# A three-helix minibinder against a Terriglobus blue-light sensor

The target is a Terriglobus protein of the BLUF family (sensors of blue light using FAD), possibly a single domain of it: MEYRLIYCSRNRIEGSEQQIAEEIEKILISSRRNNEQHNITGALLFNGLAFAQVLEGPRAAVEAIYATICEDNRNSHNVLLETGDIAKRDFARWSMAYSGPDSNGHLYEHLKLADVETDGAGVAKRVLDLLKSVVHAHV

The starting binder has 77 residues: SDRRFKKILVLFILLAGSEADPADRRLAEEMFDRLEEIYDRQKSGEEDDDFLAKAEALFREYEEARRRRRRRRRRRR

One side of the site is formed by target strand residues C8, R10, A50 and V79, with N47, L49 and H77 on nearby loops. The other is largely hydrophobic and includes Y108, L111, L113, V116 and V123. The binder's first helix spans both sides, its second lies near target R10, and its third meets target L113.

All structures and binding outcomes described here come from computation, and none has been measured. Each design is made from the best design so far and compared with it.

## 1. E29R and Y39W

Together, E29R and Y39W are predicted to enhance affinity. Both lie in the binder's second helix. Position 29 rests against target L49 before and after its charge is reversed. Y39 has no stable contact, whereas W39 lies against target H77 and V79. The larger indole plausibly reaches a surface that the phenol cannot, although this design does not separate the two mutations. Both are carried forward.

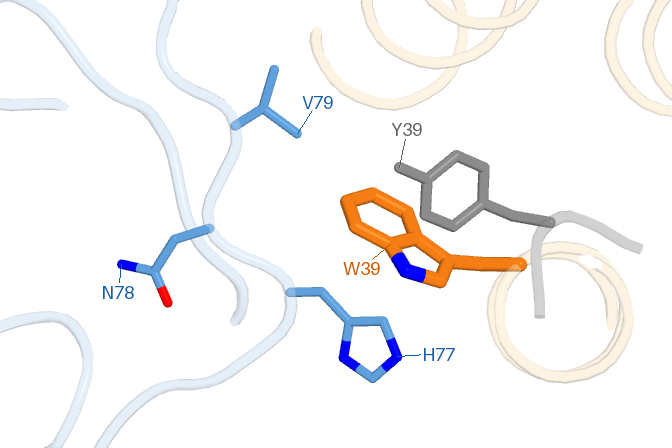
Y39W beside target H77, N78 and V79, with the old side chain in gray, the new one in orange and target residues in blue. Here and below, any dashes link polar atoms that lie close in one sampled model; some don't hold up in repeat predictions, and the text doesn't count them.

## 2. A28V

The A28V variant is predicted to bind less well. Neither residue at this second-helix position holds a contact with the target, so the contacts offer no explanation. Valine's β-branched side chain suits a helix less than alanine does, which may be the cost. A28 stays.

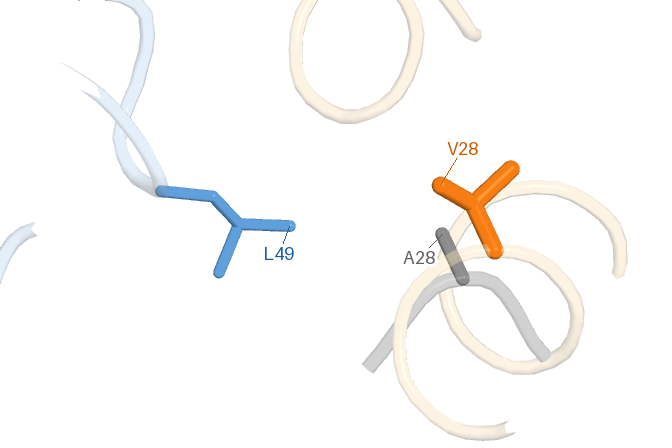
A28V with target L49.

## 3. K7W and A16D

K7W with A16D weakens predicted binding. In the first helix, K7 lies against target V116 and V123, while W7 trades V116 for A124. D16 gives up alanine's slight contact with target L49, and binder E36 loses its hydrogen bond to target H77. A carboxylate beside a leucine could be unfavorable, as could the bulky indole, but their effects cannot be told apart. Neither is kept.

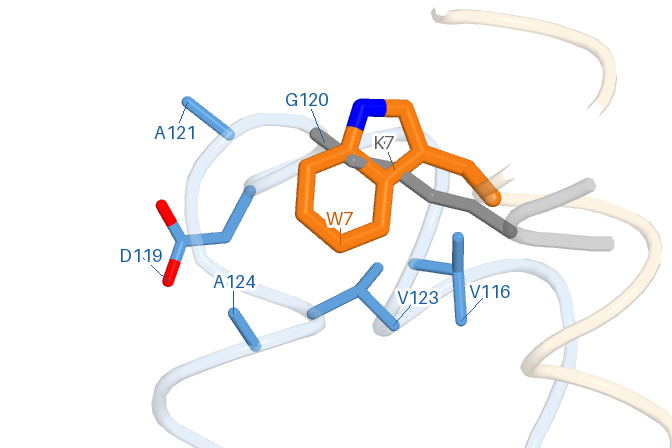
K7W among target V116, G120, V123 and A124.

## 4. E19D

Against the best design so far, the E19D variant is predicted to bind more tightly. E19, in the loop after the first helix, has no lasting contact. D19 settles against target G105 and H106, forming a backbone-to-backbone hydrogen bond with G105 and another bond to the backbone of H106. Being one methylene shorter, aspartate probably lets the loop approach closely with its carboxylate well placed.

Elsewhere, binder R66 gains a hydrogen bond to the backbone of target E109, while binder D33 loses its salt bridge to target R10. E19D is carried forward.

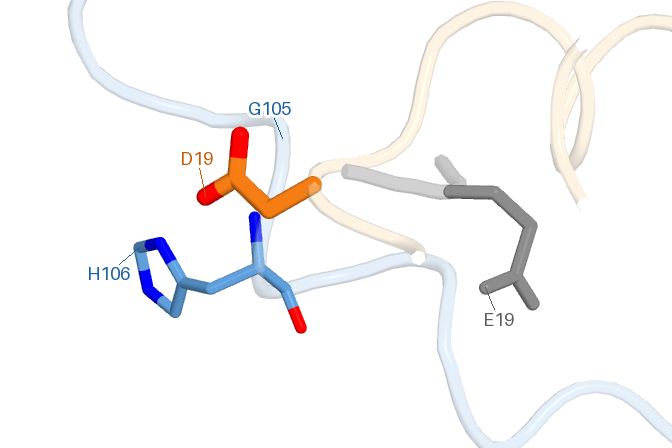
E19D near target G105 and H106, with the old binder superposed on the new pose.

## 5. I13W and L15F

The model rates I13W with L15F as strongly affinity-lowering. In the first helix, I13 fits against target R10, L49 and A50. W13 leaves L49 and spreads onto C8, S9, H77 and V79. F15 only grazes target Y108 and L111, where leucine rested against L111. Binder R4 and K7 also lose target V116, and binder I8 loses target L113. The two rings may keep the helix from seating along its length, despite tryptophan's wider reach. Both are discarded.

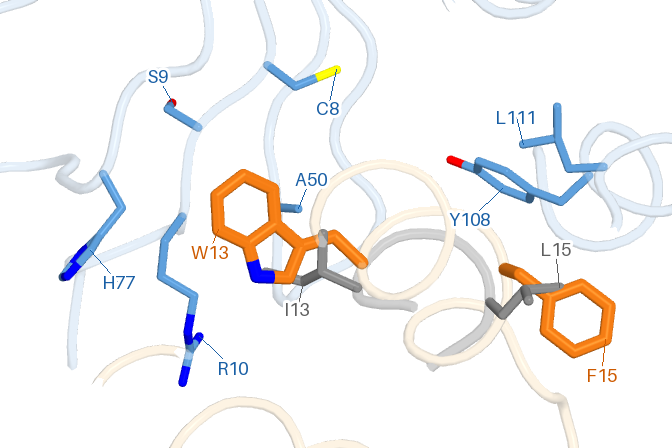
I13W and L15F with target C8, R10, A50, H77, Y108 and L111.

## 6. K7E and L15F

Given K7E and L15F, the binder is expected to bind much less well. E7 touches target V123 in place of V116, and F15 lies against target L111 and K112. Again the start of the first helix loses contacts, with R4 leaving target V116 and I8 leaving both L113 and V116. L15F is common to two large predicted losses, which casts suspicion on the ring, but the charge reversal may also contribute. Neither is kept.

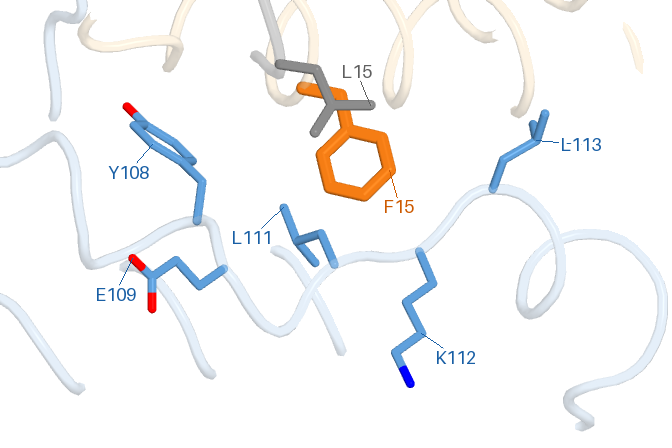
L15F beside target Y108, L111, K112 and L113.

## 7. L9I and A20P

In the modelled complex, L9I with A20P reduces affinity. Position 9, in the first helix, has no stable target contact as either isomer. In the loop, P20 reaches target Y108, which alanine did not. Meanwhile binder R4, K7 and I8 lose contacts with target V116 or L113. A stiffer loop or a β-branched helix residue might shift the first helix enough to outweigh the new contact. L9 and A20 stay.

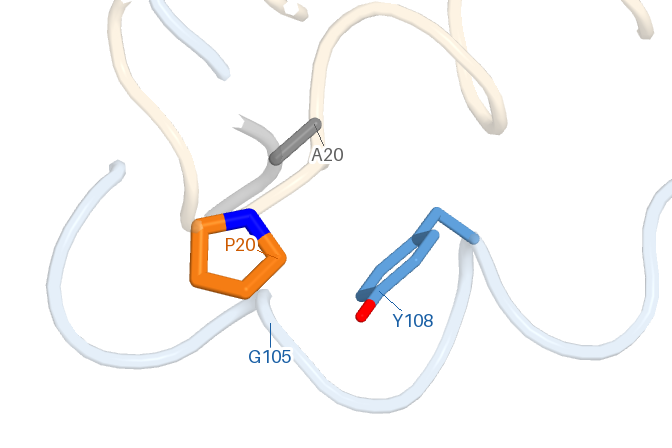
A20P near target G105 and Y108, with the old binder superposed on the new pose.

## 8. I13W and A20P

The variant carrying I13W and A20P is predicted to bind less well. W13 again exchanges target L49 for a wider area that includes H77 and V79, while P20 this time holds no contact. Binder R4 and K7 move from target V116 toward D119 and G120, and binder E36 loses its hydrogen bond to target H77. The indole may crowd this region, though neither mutation has been tested alone. Both are dropped.

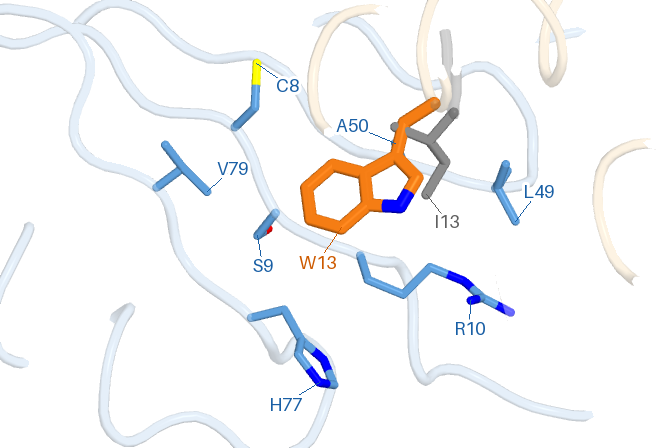
I13W among target S9, R10, L49, A50, H77 and V79.

## 9. F32A and E36T

F32A with E36T strengthens predicted binding. Both shorten second-helix side chains facing target R10. F32 lies against that arginine, whereas A32 only brushes it and L49. E36 forms salt bridges with target R10 and R12 and a hydrogen bond to H77. T36 gives these up, but hydrogen-bonds to R10 and still touches H77.

In the first helix, I13 and L14 gain contact with target C8, and A16 with target L49. Removing bulk may let the binder sit closer, and exposed salt bridges often contribute little because their charges are already well solvated. The credit belongs to the pair, and both are carried forward.

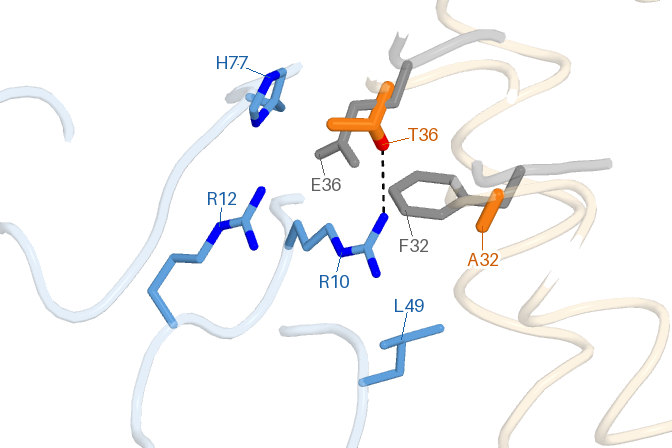
F32A and E36T facing target R10, R12, L49 and H77.

## 10. I13M and L15V

Relative to the best design so far, the variant with I13M and L15V has weaker predicted binding. M13 keeps target R10, L49 and A50 but exchanges C8 for S9. The shorter V15 keeps target L111 and loses Y108. Both replacements are hydrophobic, which suggests that shape matters as well as chemical class at one or both positions. I13 and L15 stay.

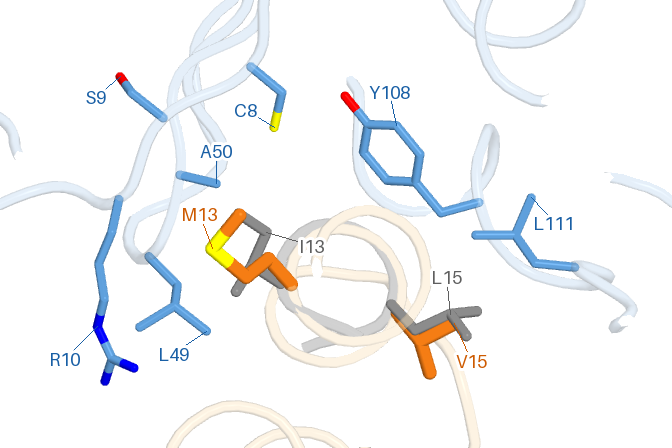
I13M and L15V with target C8, S9, R10, L49, A50, Y108 and L111.

## 11. R66H

R66H is computed to lower affinity. From the third helix, R66 hydrogen-bonds to the backbone of target E109, while H66 makes no stable contact. Arginine's long side chain ends in several donors well suited to a backbone carbonyl, and histidine probably cannot span the gap. R66 is retained.

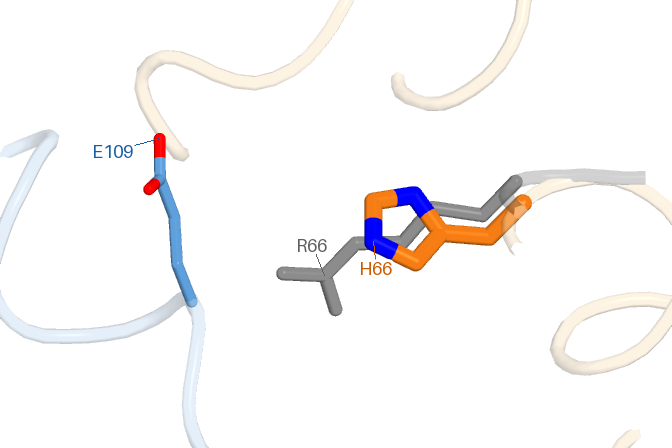
R66H opposite target E109.

## 12. S1M and S44R

With S1M and S44R, the binder is expected to bind about as well as before. Neither the N-terminal residue nor position 44, in the second helix, engages the target before or after mutation. Binder I13 and L14 lose target C8, and binder L15 loses target Y108, so these particular contacts seem able to lapse at little cost. The mutations are not adopted.

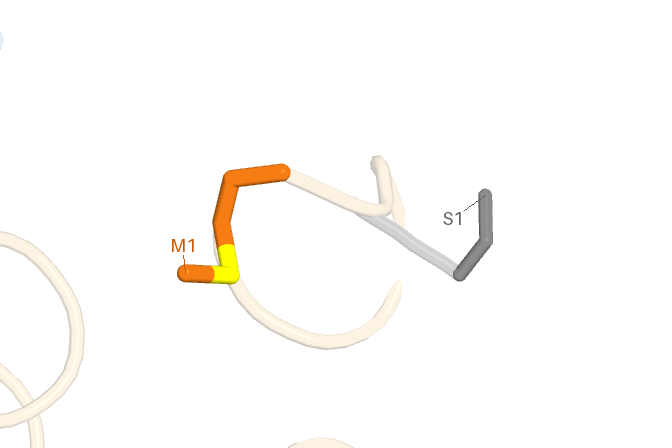
S1M, with the old binder superposed on the new pose and no target residue near enough to draw.

## 13. E56Q and R66W

E56Q with R66W, both in the third helix, is predicted to reduce affinity. Q56 removes a negative charge close to target E117, which should in principle help. W66 rests on target L113 but lacks the hydrogen bond to E109, and binder R4, K7 and I8 lose contacts with target V116 or L113. Losing the arginine may outweigh any electrostatic relief, though the effect of E56Q alone is unknown. Neither is kept.

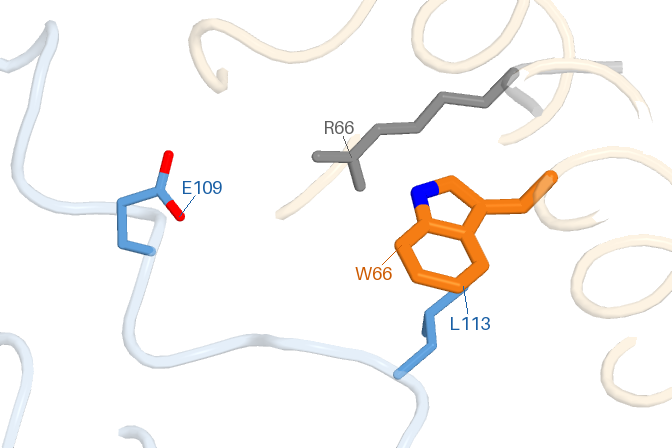
R66W with target E109 and L113.

## 14. R66A

The R66A variant binds less well in the prediction. Alanine makes no target contact and cannot replace the hydrogen bond to the backbone of target E109. Small, medium and large replacements have now all lost this bond and fared worse, which points to the missing interaction more than to crowding. R66 stays.

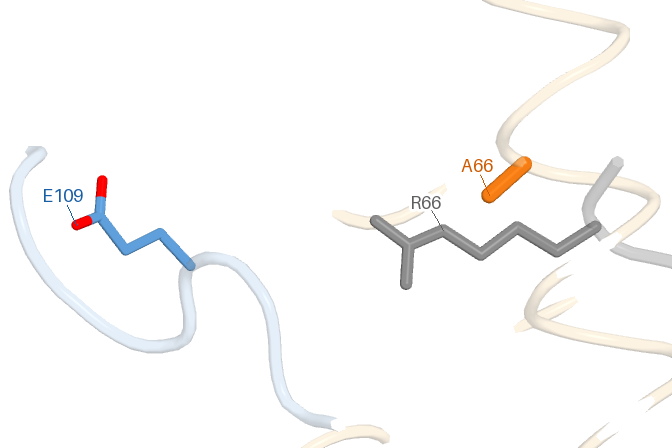
R66A opposite target E109.

## 15. D33L

D33L weakens predicted binding. In the best design so far, D33 of the second helix once more forms a salt bridge with target R10, whereas leucine scarcely reaches that residue. With binder E36 already replaced, this carboxylate is the arginine's remaining salt-bridge partner, which may explain why a hydrocarbon serves less well. D33 is retained.

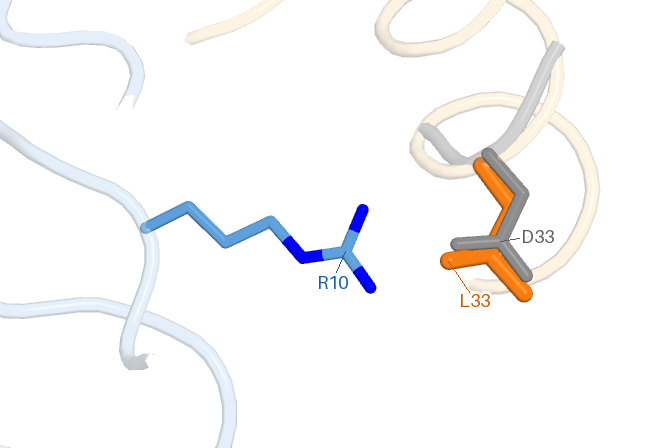
D33L beside target R10.

## 16. L14V

Set beside the best design so far, the L14V variant is predicted to bind more weakly. L14, in the first helix, contacts target C8, Y108 and L111, and its backbone hydrogen-bonds to target N47. V14 touches only C8 and A52 and loses that bond. The pose shifts, and binder R4, K7 and I8 lose contacts with target V116 or L113. Leucine's extra length apparently bridges the two sides of the site and helps position the helix. L14 stays.

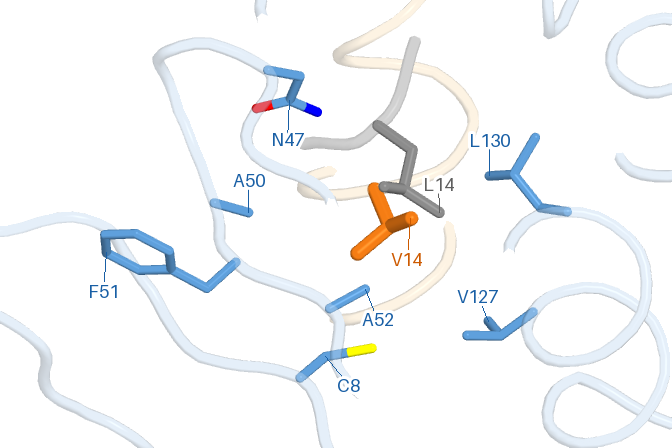
L14V among target C8, N47, A50, A52, V127 and L130.

## 17. W39Y

The model rates W39Y, a return to the starting residue, as strongly affinity-lowering. Tyrosine keeps target H77 but loses V79. Across the interface, binder D19 also loses its hydrogen bonds to target G105 and H106. This single mutation isolates the value of tryptophan in the present background, and suggests that its broad ring steadies the whole pose. W39 is retained.

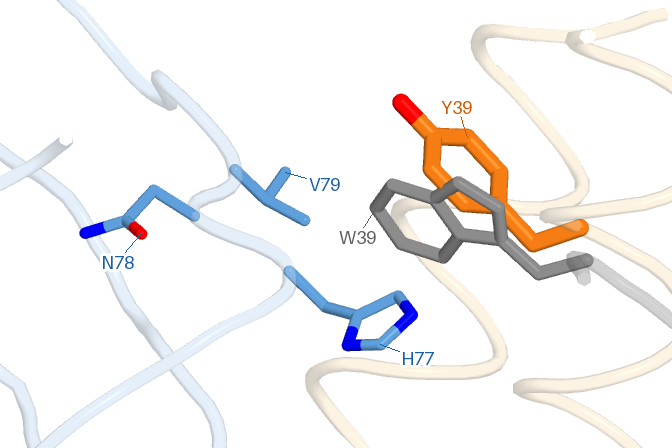
W39Y beside target H77, N78 and V79.

## The best design

The best design overall is design 9, which carries E19D, E29R, F32A, E36T and Y39W. It is predicted to bind far better than the starting binder, and its interface is modelled with confidence.

Its sequence is: SDRRFKKILVLFILLAGSDADPADRRLAREMADRLTEIWDRQKSGEEDDDFLAKAEALFREYEEARRRRRRRRRRRR

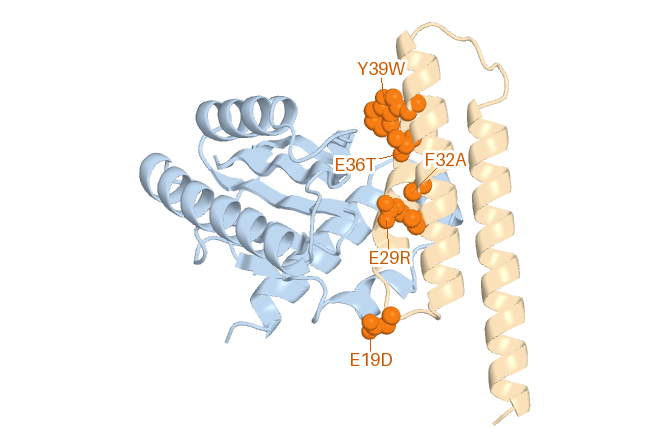
The final complex, with the target in pale blue, the binder in pale orange and the mutated side chains as orange spheres.

## What this target wants from a binder

The predictions favor an aliphatic first helix, with binder I13 against target R10, L49 and A50, L14 bridging target C8 to Y108 and L111, and L15 against target L111. Binder K7, I8 and L11 cover the patch around target V116, where several designs with weaker predicted binding lose contact.

Around this core, they favor tryptophan at 39 to cover target H77 and V79, aspartate at 19 for the backbone of target G105 and H106, and arginine at 66 to reach the backbone of target E109. Facing target R10, they favor aspartate at 33 and the compact pair A32 and T36. The separate value of binder R29, which sits near that like charge, is unknown.

They disfavor shortening L14, replacing R66 or D33, returning to tyrosine at 39, and valine at 28. Aromatic residues at 7, 13 or 15 and proline at 20 also warrant caution, although these appear only in paired mutations. Throughout, predicted binding appears to depend more on how well the binder seats than on how many residues one side chain can touch.